The binder covers a patch of bis(5'-nucleosyl)-tetraphosphatase [asymmetrical], from the Bacteroidota/Chlorobiota group, formed by the enzyme's N-terminus, neighbouring strands and nearby loops. The binder has three helices and makes most of its contacts through the first. All structures and outcomes here are computed predictions, not laboratory measurements.

Target: MVLEDRSYGFVIFRINEGEIEFLLIKHKKGHWSFPKGHKNYGESEIEAATRELEEETGLKNIDIKDESISFEEKYNYHFKQKPIKKTVKYYLGQANTREIVRPDNYEVMEYTWCDFDKAKELITFDNTIEVLEDSNKIIKSLIQ

Starting binder, the first baseline: DEEEEEEEELEEEKEELIEMANILASQFEINPNPESEKLFEALIKEFKKFLKKLKKAIDSGDDDEISIYIAILNSILEQMEEIIEKYEKKQ

This is the structural model for those sequences.
Amino acid sequence: MVLEDRSYGFVIFRINEGEIEFLLIKHKKGHWSFPKGHKNYGESEIEAATRELEEETGLKNIDIKDESISFEEKYNYHFKQKPIKKTVKYYLGQANTREIVRPDNYEVMEYTWCDFDKAKELITFDNTIEVLEDSNKIIKSLIQ
Amino acid sequence: DEEEEEEEELEEEKEELIEMANILASQFEINPNPESEKLFEALIKEFKKFLKKLKKAIDSGDDDEISIYIAILNSILEQMEEIIEKYEKKQ
Repeated sequence: MVLEDRSYGFVIFRINEGEIEFLLIKHKKGHWSFPKGHKNYGESEIEAATRELEEETGLKNIDIKDESISFEEKYNYHFKQKPIKKTVKYYLGQANTREIVRPDNYEVMEYTWCDFDKAKELITFDNTIEVLEDSNKIIKSLIQ
Repeated sequence: DEEEEEEEELEEEKEELIEMANILASQFEINPNPESEKLFEALIKEFKKFLKKLKKAIDSGDDDEISIYIAILNSILEQMEEIIEKYEKKQ
């Protein structure tokens, strides 16, 4: 039996001195990605993404862009010899430069604000790099 | 030593229990069975309860409680998995 697993998160950006910067977090397992997590029973998808963002980074009061704007990554792996199909849905949100990131120091060990090129270097997985690329195109269209 | 290595193994086992519970809960939400929804939610609640007890037992080094709570958590996961498998066979 193939298990399906879903998580919800955010691509968070800010405009710093005219530059687009992305928020990346370093997971305790050592990989860099966007903040994400599982939905609790009774939450909507956007509510889960928002709660996980606050829990992992302390960010709240972000400007959530149109909820119909989202990006998905999909990948397969095995856990305890069970095949897992993972889907992560990311919404788009804008922080201002005064927002202070506070990692939870349990799941999230580090954070950085970085431009597209640096984000592309740091992100561990190719399917997450595709999310970065797609979101960057949308962000550029929004700030024009 | 052996004590530090044993504690790391317990933390890994705890993390694996959590990850499996998250995966099973996600699978149930994607393909929910109305007949077992209340039971599955009760299992999630019990899992969280005994996970807290396991964390405390690890902190206090109570080996008897650690063994008991791990067994209970595994039993809960098996029940969650059986609910999912049974429904998938019906479809």

The first mutant carries E88F in helix 3 and underperforms in silico. The glutamate rests against the target's M1, whereas the phenylalanine finds no steady partner, perhaps because its rigid ring fits poorly there. The binder's L24 also loses touch with target L3.

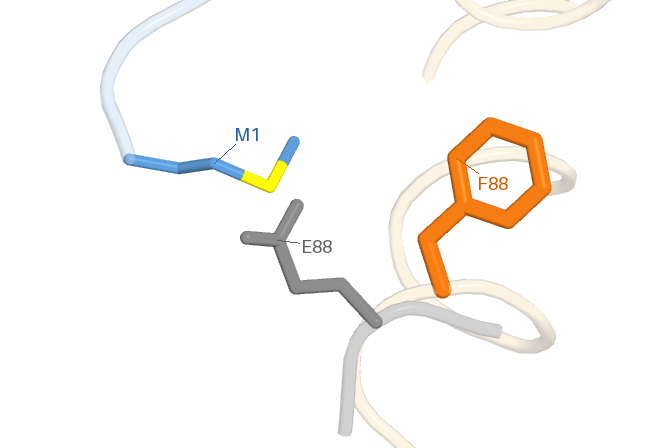
E88F beside target M1, with the old side chain gray, the new one orange and the target blue. Each close-up shows one of several predicted models, with close polar atoms joined by dashes; a bond that most other predictions lack is treated as absent in the text.

Combining E19F, S26H, I30T and E81Q is predicted to impair binding severely. The original residues touch the target's F79, hydrogen-bond to D5 and the R6 backbone, lie against E4 and R6, and pair with K82, respectively. The mutant cannot be placed reliably, and no single swap can be blamed.

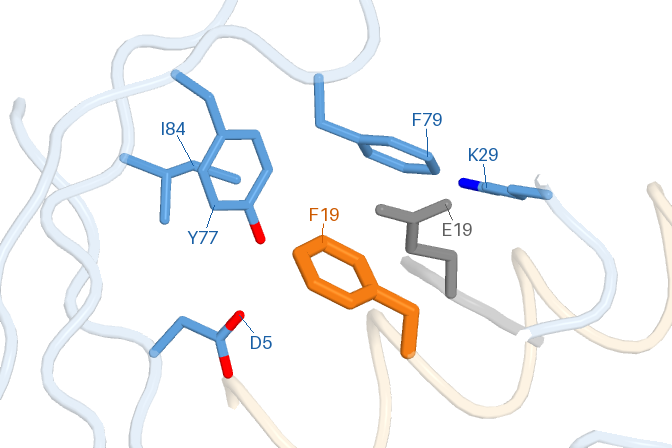
E19F with target D5, Y77, F79 and I84.

With E19D, L24R, E37V and E41W, the binder underperforms badly in silico. In the baseline, E19 and L24 meet the target's F79 and L3, while E37 and E41 in helix 2 hydrogen-bond to its Y41. How the replacements would sit is uncertain, as no dependable complex emerges.

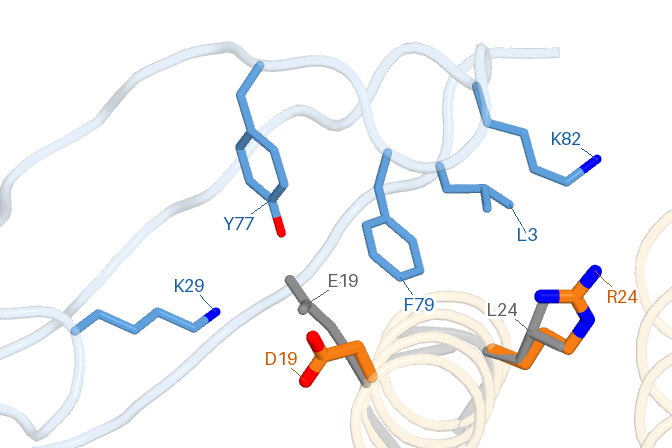
E19D and L24R, overlaid on the baseline pose, near target L3, Y77, F79 and K82.

The set E19A, I30L, I84L and E85Q is predicted to impair binding sharply. Yet A19 still touches the target's F79, L30 its E4 and R6, and L84 and Q85 its M1. The contacts do not explain the drop.

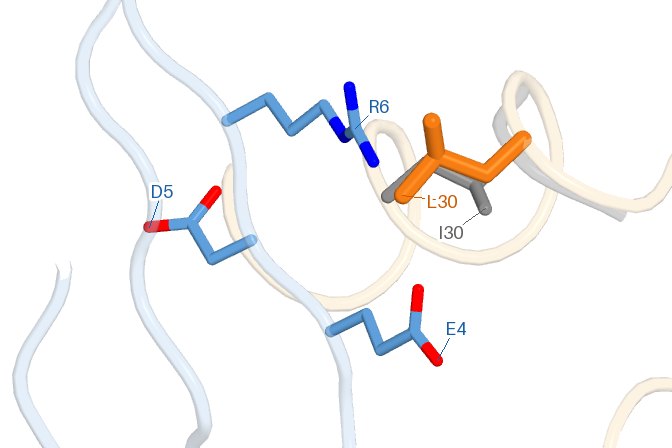
I30L against target E4, D5 and R6.

M20D, in helix 1, underperforms by a wide margin in silico. The methionine lies against the target's F79, K80 and K82, and the mutant has no trustworthy docked position. Despite the nearby lysines, a short, charged aspartate probably cannot replace that nonpolar contact.

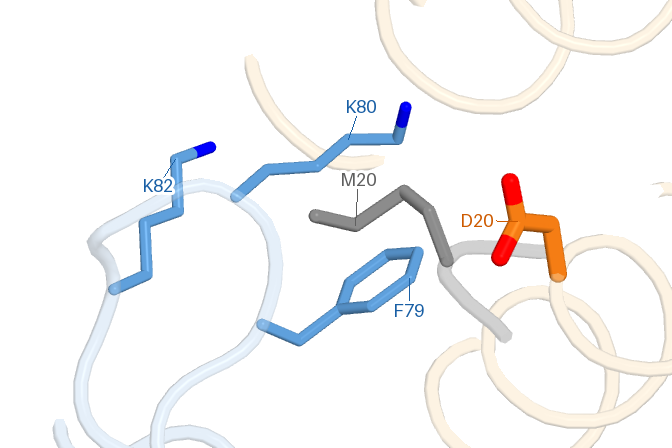
M20D near target F79, K80 and K82.

One turn along, I23F is predicted to impair binding greatly. The isoleucine nestles among the target's L3, D5, F79 and I84, and with phenylalanine the binding mode becomes uncertain. The space may be too tight for a ring.

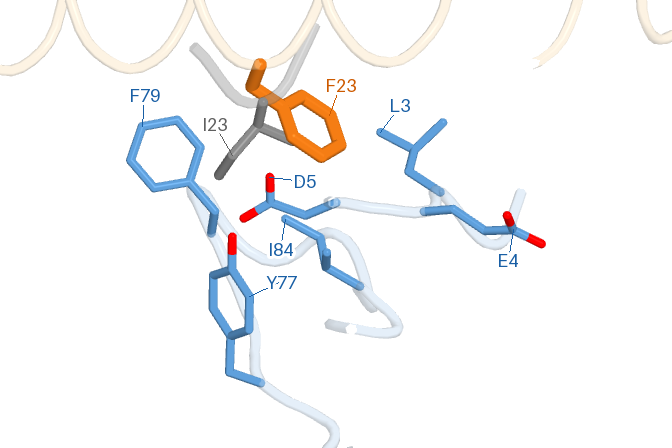
I23F among target L3, D5, F79 and I84.

E88M outperforms the baseline in silico. Like the glutamate, methionine touches the target's M1, and its flexible, uncharged chain plausibly suits that nonpolar partner better than either a carboxylate or a stiff ring. Elsewhere, binder I30 gains contact with target D5, while L24 leaves L3, I84 leaves M1 and E37 loses its hydrogen bond to Y41. This mutant becomes the baseline.

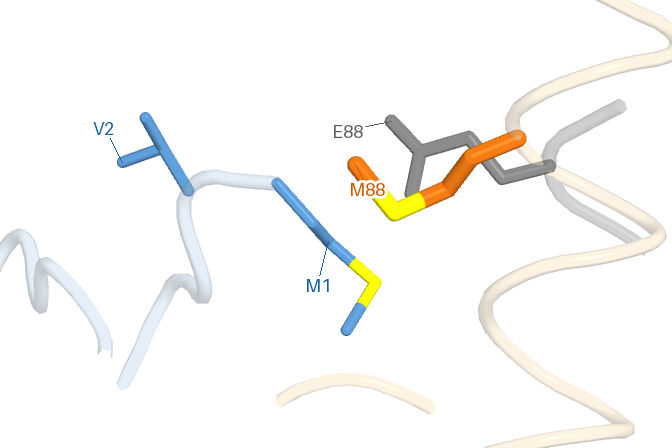
E88M beside target M1 and V2.

Together, I30Q, E41I, D63N and I68K are predicted to improve binding. Where isoleucine only made close contact, Q30 hydrogen-bonds to the target's R6 and E4 backbone, a natural role for an amide. I41 gives up a hydrogen bond to target Y41 but stays against it, and positions 63 and 68 have no steady partner before or after. Binder E29 additionally reaches target Y41 and the G42 backbone, and L24 regains L3. The credit cannot be divided, and all four swaps enter the baseline.

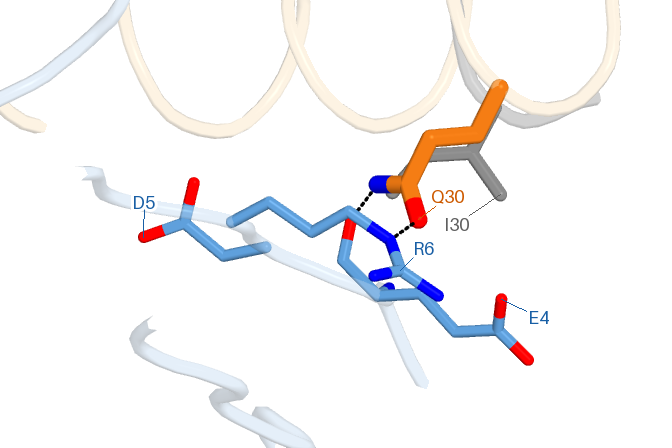
I30Q with target E4, D5 and R6.

The mutant with E11R, S26A, E29F and E85T underperforms heavily in silico. The swaps remove the groups that hydrogen-bond to the target's Y106 (from E11), D5 and R6 (from S26) and G42 (from E29), along with E29's salt bridge to K39. E85's contact with M1 is also at stake. Lost polar pairing could be why no convincing complex forms.

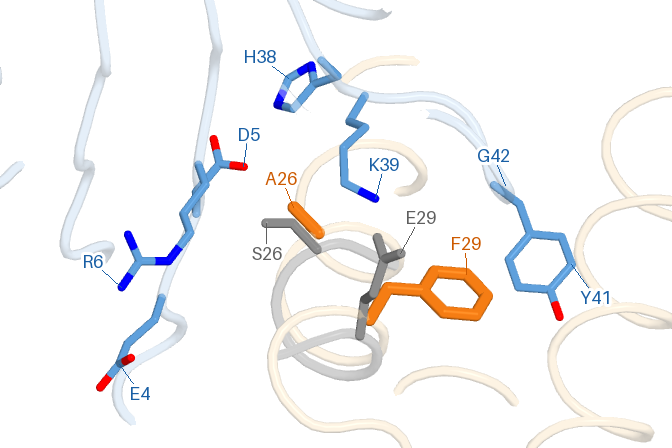
S26A and E29F near target D5, R6, K39, Y41 and G42.

E15D leaves predicted binding about the same. Aspartate keeps the salt bridge to the target's K28 and the hydrogen bond to Y106, so either acid seems to serve. It also avoids the glutamate's close approach to the like-charged target E107, without evident benefit. The baseline retains E15.

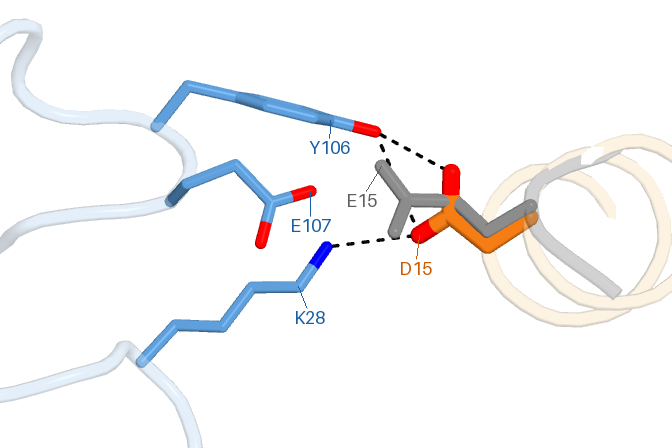
E15D with target K28, Y106 and E107.

A steep loss in predicted binding follows from E15L, E19R, I23F and E29F. Arginine replaces an acid close to the target's D5, which might seem helpful, but the acids that pair with its K28 and K39 are gone and the pose is unreliable. I23F, damaging by itself earlier, may be explanation enough.

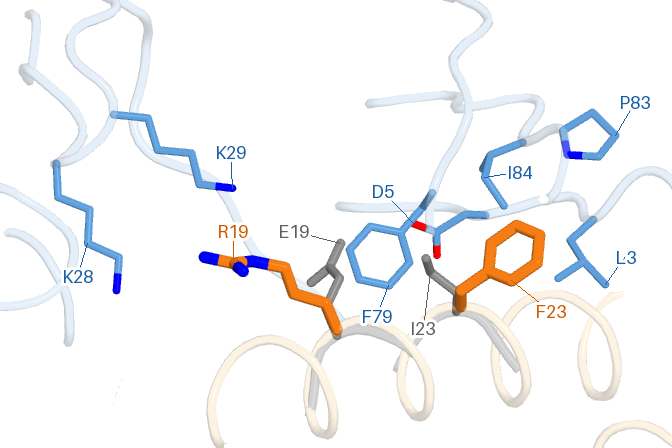
I23F and E19R, overlaid on the baseline pose, near target L3, D5, F79 and I84.

E16D performs on a par with the baseline in silico. Both acids lie against the target's F79 and K80 and form a salt bridge with K80, suggesting that the shorter reach is sufficient. E16 stays.

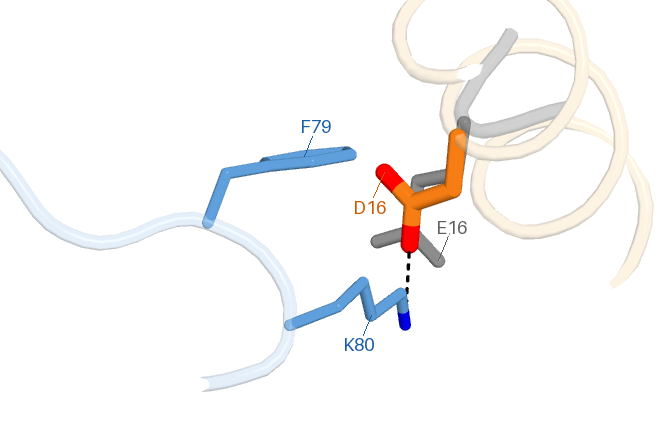
E16D beside target F79 and K80.

Q27K is predicted to impair binding drastically. The glutamine touches the target's L3 and hydrogen-bonds to the backbone of E4, while the lysine mutant has no well-defined placement. A long, charged side chain may be poorly accommodated against this strand.

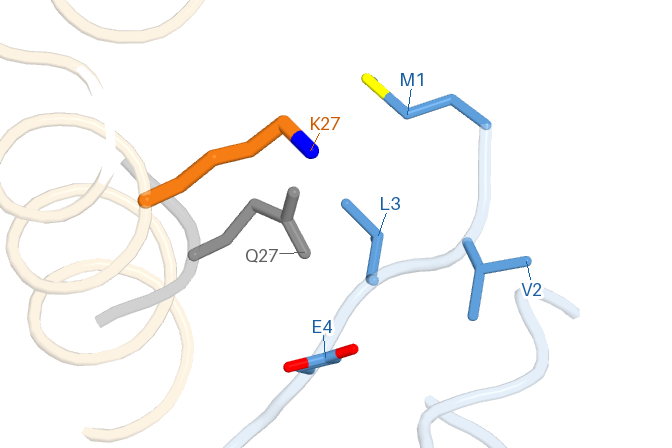
Q27K near target M1, V2, L3 and E4.

The combination of E16K, I41V, E81H and E85R underperforms in silico. K16 still touches the target's F79 and K80, H81 meets K82 and M1, and V41 and R85 remain against Y41 and M1. However, the salt bridges to K80 and K82 both disappear, a plausible cause of the decline.

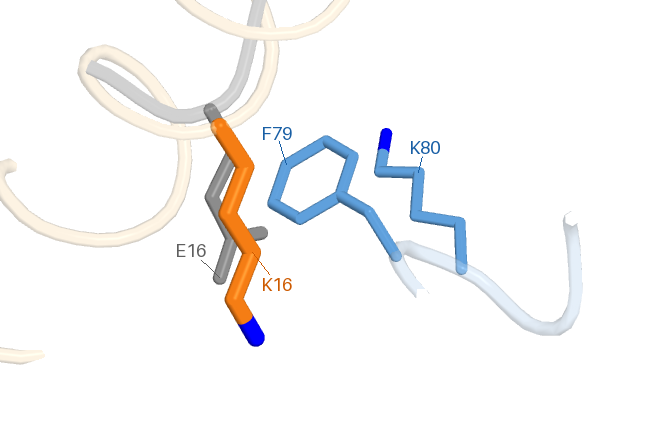
E16K beside target F79 and K80.

E19H, A21F, A25I and Q27T are jointly predicted to improve binding. H19 keeps contact with the target's F79, adds a hydrogen bond to Y77 and removes a negative charge near D5. I25 reaches target Y41, which alanine did not, while F21, like A21, has no steady partner. The compact T27 preserves contact with L3 and a hydrogen bond to the E4 backbone. Binder S26, Q30 and I84 gain contact with R6, E4 and M1 respectively, while M20 slips from K80, I23 from F79 and L24 from L3. No swap is isolated, and all four join the baseline.

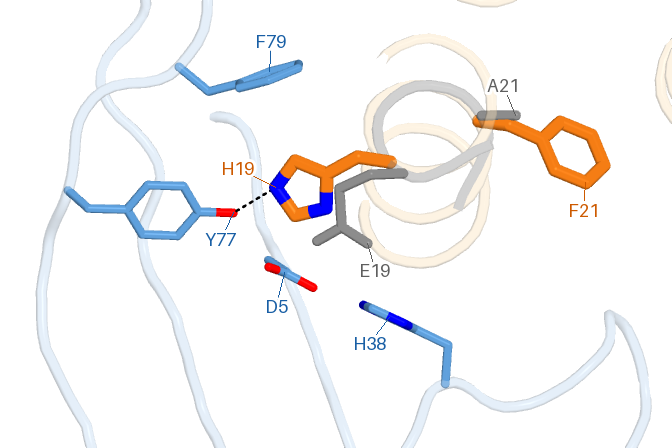
E19H and A21F with target D5, H38, Y77 and F79.

The mutant bearing E16M, I23Y, L24A and E37Y underperforms dramatically in silico. L24 only grazes the target's L3, but E16 pairs with K80, E37 hydrogen-bonds to Y41, and I23 sits among L3, D5 and I84. The new complex is too uncertain to read, though the result again fits a ring crowding position 23.

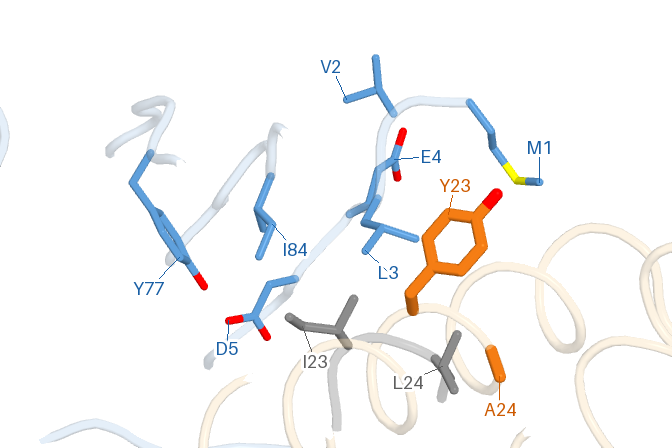
I23Y and L24A near target L3, D5, Y77 and I84.

The best design carries E19H, A21F, A25I, Q27T, I30Q, E41I, D63N, I68K and E88M. It far outperforms the starting binder in silico, and its interface is modelled with confidence.

Final binder: DEEEEEEEELEEEKEELIHMFNILISTFEQNPNPESEKLFIALIKEFKKFLKKLKKAIDSGDNDEISKYIAILNSILEQMEEIIEKYMKKQ

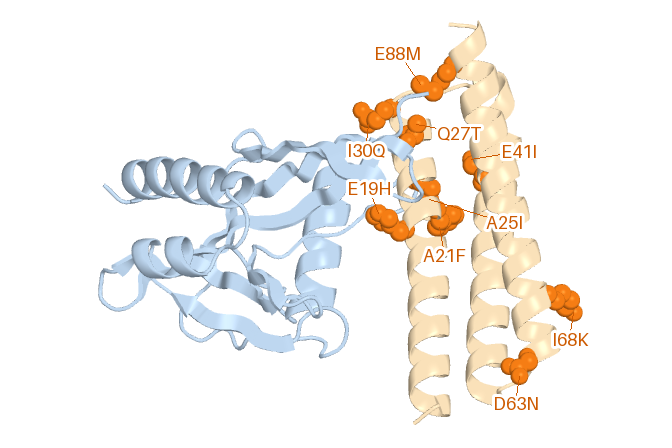
The final complex, with the target pale blue, the binder pale orange and side chains changed from the start as orange spheres.

The predictions favor a first helix with nonpolar anchors: methionine at binder position 20 against the target's F79, and isoleucine at 23 among its L3, D5 and I84. Around these, they favor hydrogen-bonding side chains, with H19 facing target Y77 and S26 and T27 facing the E4 to R6 strand, where Q30 also rests. The evidence for these polar choices comes mostly from grouped swaps.

The favored designs keep acids at binder positions 15, 16, 29 and 81, opposite the target's K28, K80, K39 and K82, and either glutamate or aspartate serves at 15 and 16. They surround target Y41 with binder I25, F28, I41 and I44, plus a hydrogen bond from E37, and meet target M1 with a flexible methionine at 88. The clearest things to avoid are aspartate at 20, an aromatic ring at 23, lysine at 27 and phenylalanine at 88.